The target is a DUF6924 domain-containing protein from Rhodococcus.

Target sequence: MTRALPDTVESLLIRTDFSDDAGWRATVEAASQPWDLGGGVITGAHLLVVDDAAFDGLTLAELADVIDGPPPYYVFLADSDTIADPEHSILAVDTSGDPSDFPTFRVHPSQMPSVENNLSLANMDFDDFASAVGADGVFRGFGPPPTKRVLSKAALLDAIDRSTLSTEAIIEYRAALEDSLTDDESANFTPDMRSSHDDLVTRRHEYNEYSSWIVGLDESINALGAGGAALVIRLIASTRQDRLHGSCTVWVDPVNLVPIAVLAYGVPAPRRAH

Starting minibinder sequence: DDDEIFRFLLFRLLSAMRDLFRNGGDDDDNEFAIEELLSLREALDDFSDDDIENEDDRKTAKILQKIFTIVE

All structures and effects on binding here are computed rather than measured, so they may be mistaken.

## Step 1: positions 21 and 64

Q: What does F21L+L64R do to the starting binder?

A: Predicted affinity falls, and the start remains the running best. F21, in helix 1, rests against target W35, T43, S114, N117 and N118, while L64, in helix 3, meets target L121. The variant cannot be placed reliably. Losing the ring or putting a charge beside a leucine could each be responsible.

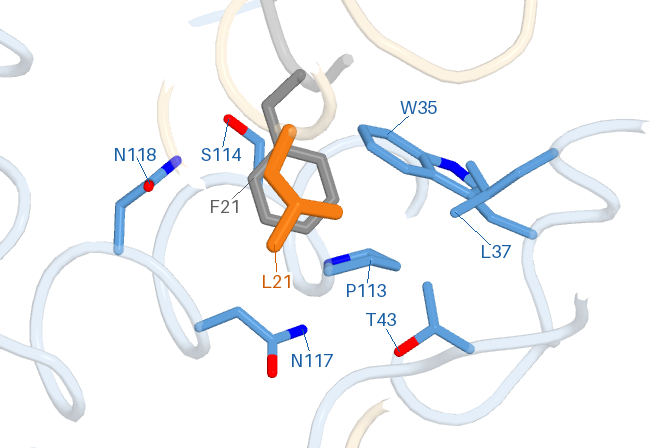
F21L, with the old side chain gray, the new one orange, and target residues including W35, T43 and N117 blue. Only one of the repeated predictions is pictured each time, with dashes for its possible hydrogen bonds; the text goes by what most predictions agree on, which may be fewer bonds.

## Step 2: position 68

Q: How does the loop mutation F68Q fare?

A: It ranks lower and is dropped. F68 lies against target L37 and V41, and with glutamine there is no dependable model of the complex. A polar amide probably suits these nonpolar side chains less well than a phenyl ring.

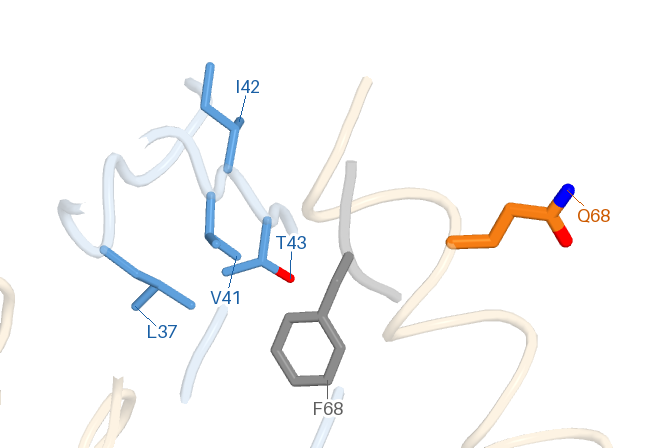
F68Q, overlaid on the earlier design's pose, with target L37, V41, I42 and T43.

## Step 3: positions 25 and 64

Q: What follows from G25V+L64K?

A: The design ranks lower, so neither mutation stays. Loop residue G25 only grazes target W35, D36 and L37, and the variant's placement is uncertain. Both attempts to replace binder L64 with a positive residue lose ground, hinting that target L121 prefers a nonpolar neighbor, though neither tests this alone.

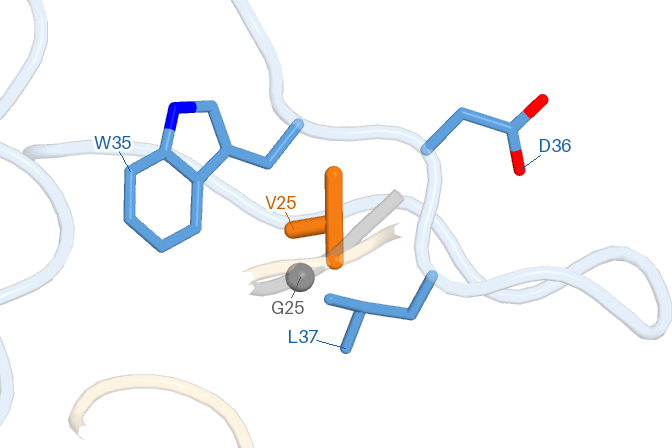
G25V beside target W35, D36 and L37.

## Step 4: position 11

Q: What happens with F11W in helix 1?

A: Predicted affinity rises, making this the running best. Tryptophan keeps phenylalanine's contacts with target E206, Y207 and Y210, reaches target Y265, and adds a hydrogen bond to E206. Its larger ring and NH donor seem well matched to a site made of tyrosines and an acid.

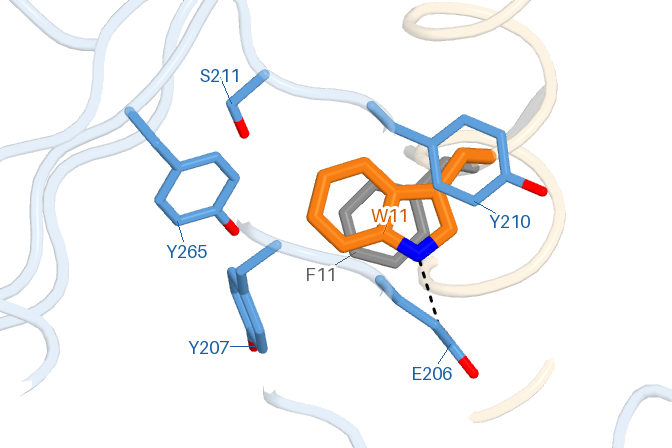
F11W among target E206, Y207, Y210 and Y265.

## Step 5: positions 25 and 27

Q: How does the loop pair G25P+D27N compare?

A: It ranks higher, and both mutations carry forward. Where glycine only brushes target D36 and L37, proline sits against target W35. Binder residue 27 stays marginal, shifting from target L37 and G38 toward P145. Proline may help by stiffening the loop and meeting an aromatic ring, but its effect cannot be separated from the loss of a negative charge.

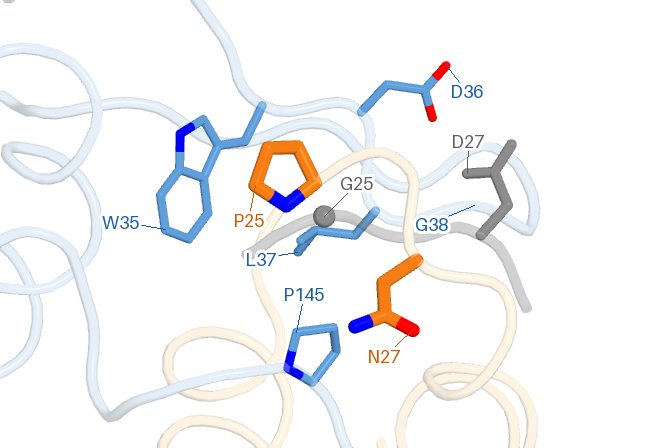
G25P+D27N with target W35, L37, G38 and P145.

## Step 6: position 30

Q: What is the effect of N30F in helix 2?

A: Predicted affinity falls sharply, and N30 stays. Asparagine hydrogen bonds to the backbone of target L37, whereas phenylalanine can only lean on that residue. Binder M17 also loses target N117 and N118, and binder F21 loses target P113. Although polar contacts appear elsewhere, the result suggests that the small amide helps seat the binder.

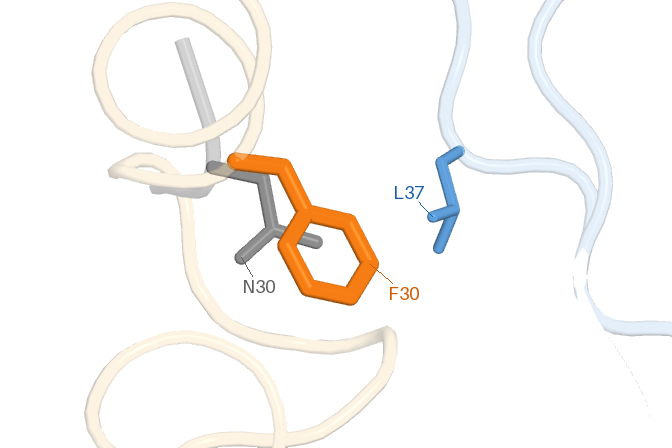
N30F next to target L37.

## Step 7: positions 18 and 25

Q: Where does R18L+P25T rank?

A: It ranks far lower and is discarded. In helix 1, leucine still touches target N123 and M124 but lacks arginine's hydrogen bond to N123. Removing the positive charge near target R203 does not rescue the pair. Threonine meets target W35 as proline does, so the cost may lie in the missing bond, a looser loop, or both.

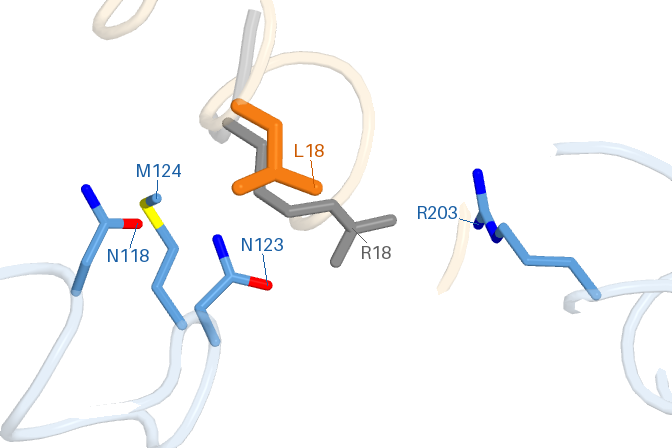
R18L with target N118, N123, M124 and R203.

## Step 8: positions 18 and 69

Q: And what about R18K+T69E?

A: Predicted affinity falls, leaving the running best unchanged. Lysine stays against target N123 and M124 and hydrogen bonds to the N123 backbone. Loop residue 69 keeps its backbone pairing with target I42. Lysine may be an imperfect substitute for arginine's broad bonding group, but the new acid could also be at fault.

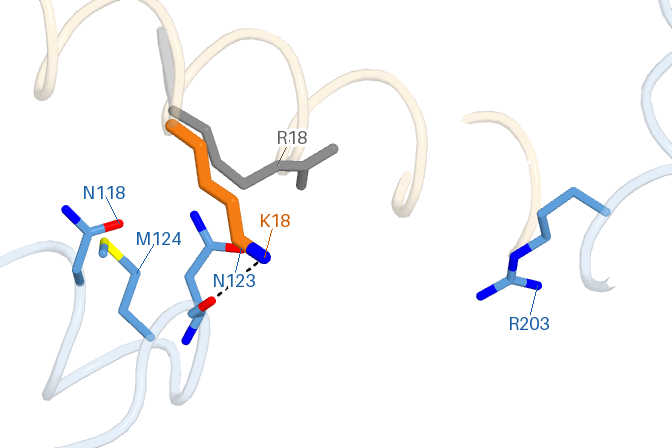
R18K near target N123, M124 and R203.

## Step 9: positions 2 and 32

Q: What comes of D2N+F32M?

A: The rank is about the same, and the pair is not adopted. Binder position 2 has no lasting contact either way. In helix 2, F32 lies on target R234, L235 and I236, while methionine merely skims target S186. That aromatic contact appears to contribute little.

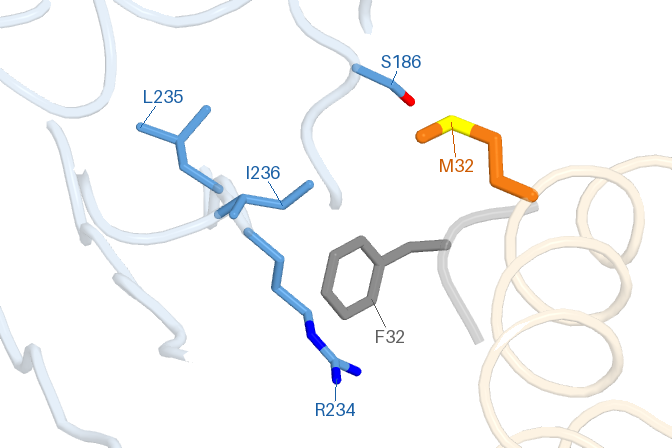
F32M with target S186, R234, L235 and I236.

## Step 10: positions 8 and 67

Q: How does the design respond to F8Y+I67V?

A: It ranks higher and becomes the running best. In helix 1, tyrosine retains target H245, Y265, G266 and V267, adds target Y210, and hydrogen bonds to the H245 backbone. Binder R12 moves its hydrogen bond from Y265 to that backbone too. In helix 3, the smaller valine keeps target N117 and a backbone bond to target T43, but gives up packing against target H46 and L121. The added hydroxyl is a plausible source of the gain, though neither mutation is tested alone.

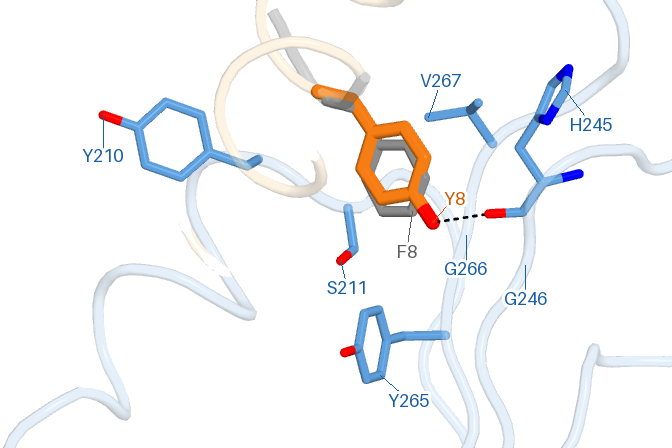
F8Y among target Y210, H245, Y265, G266 and V267.

## Step 11: positions 17 and 46

Q: What does M17L+D46L bring?

A: Predicted affinity falls, and both are set aside. M17, in helix 1, fits against target N117, N118 and L121, but leucine makes only glancing contact with target L121 and N123. In helix 2, residue 46 loses a faint contact with target R272. Methionine's longer, flexible reach may be what is missed, although an exposed leucine at 46 could also matter.

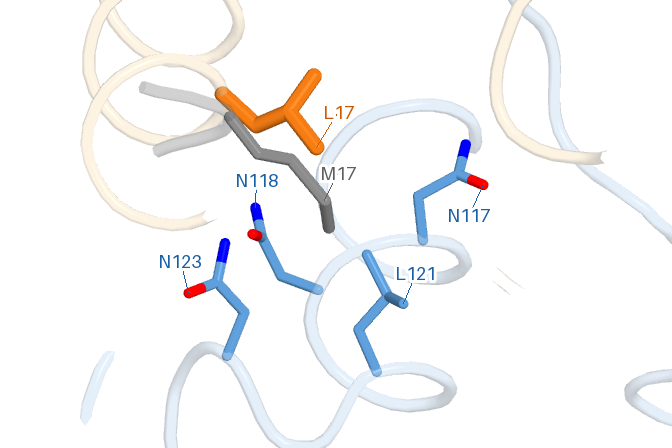
M17L beside target N117, N118, L121 and N123.

## Step 12: position 71

Q: How does V71T, in the binder's tail, turn out?

A: Predicted affinity holds about level, and V71 stays. Both residues pair with target G40 through their backbones. Threonine trades packing against G40 for another hydrogen bond to it, perhaps only repaying the cost of taking its hydroxyl out of water.

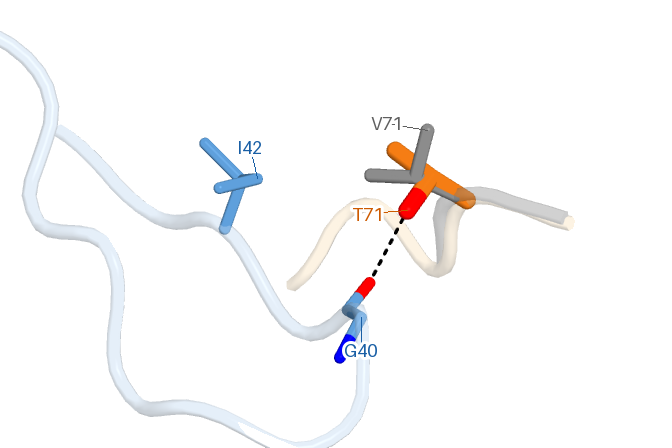
V71T with target G40 and I42.

## Step 13: positions 34 and 46

Q: What is the result of I34Q+D46Y in helix 2?

A: The pair ranks lower and is not kept. Isoleucine covers target L37 and V41, whereas glutamine bonds to the L37 backbone and touches target G38. Tyrosine gains packing against target L244, P270 and R272, but binder Y8 and R12 lose their bonds to the target H245 backbone. Those losses, or the reduced nonpolar cover, may outweigh the new contacts.

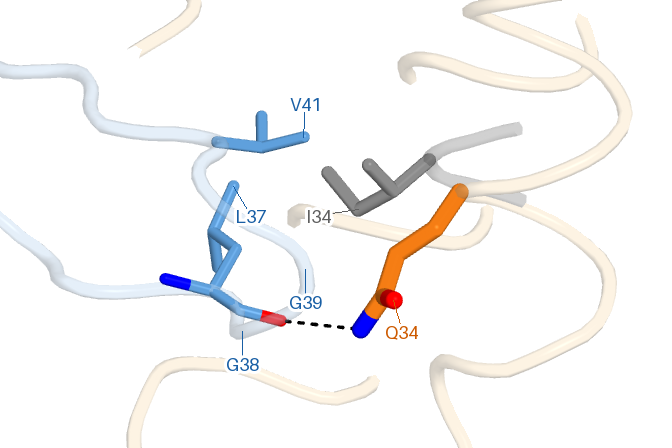
I34Q with target L37, G38, G39 and V41.

## Step 14: positions 29 and 32

Q: Where does D29L+F32D leave the design?

A: It ranks about level, so the running best stands. In the loop, leucine keeps aspartate's contact with target K148 and adds target P145 and P146. Binder residue 32 leaves target R234, L235 and I236 and just brushes S186. A gain and a loss might cancel, but step 9 also suggests that F32 is dispensable.

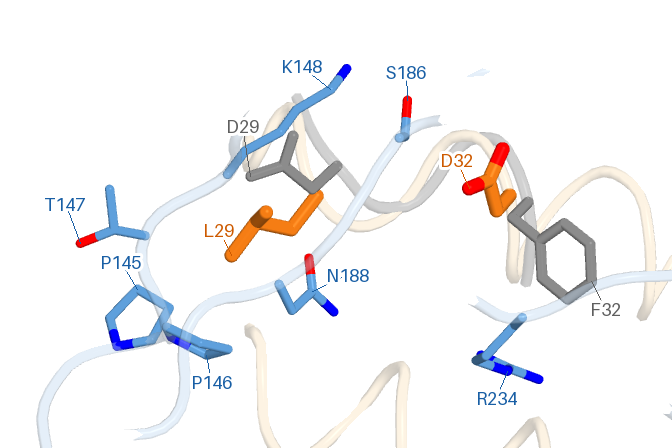
D29L+F32D with target P145, P146, K148, S186 and R234.

## The final design and what the target wants

The overall best comes from step 10. It carries F8Y+F11W+G25P+D27N+I67V and ranks far higher than the start.

Final sequence: DDDEIFRYLLWRLLSAMRDLFRNGPDNDDNEFAIEELLSLREALDDFSDDDIENEDDRKTAKILQKVFTIVE

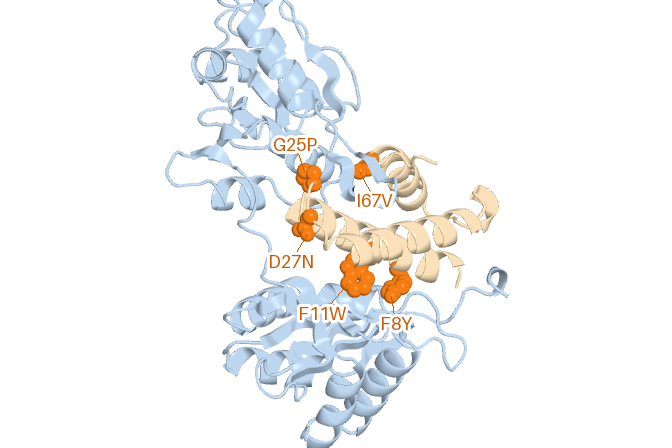
The final complex, with the target pale blue, the binder pale orange, and side chains that differ from the start as orange spheres.

The predictions favor a first helix bearing aromatic residues that can also hydrogen bond. The clearest case is binder W11, against target E206 and the nearby tyrosines. Binder Y8, at the target H245 backbone, likely works similarly. Paired mutations also support keeping binder M17 against target N117, N118 and L121, binder R18 bonded to target N123, and the rings of binder F21 and P25 against target W35.

Around target L37 and V41, the predictions favor nonpolar cover from binder F68 and probably I34, together with a small hydrogen-bonding residue like asparagine at binder position 30. The tail pairs with target G40 and I42 through its backbone, and binder positions 2, 29, 32 and 71 appear to tolerate the changes tried.

The changes to avoid are a bulky ring at binder position 30, a polar amide at 68 and, less certainly, a positive charge at 64 or the loss of arginine at 18. New contacts alone do not ensure higher predicted affinity, especially when existing hydrogen bonds disappear along the way.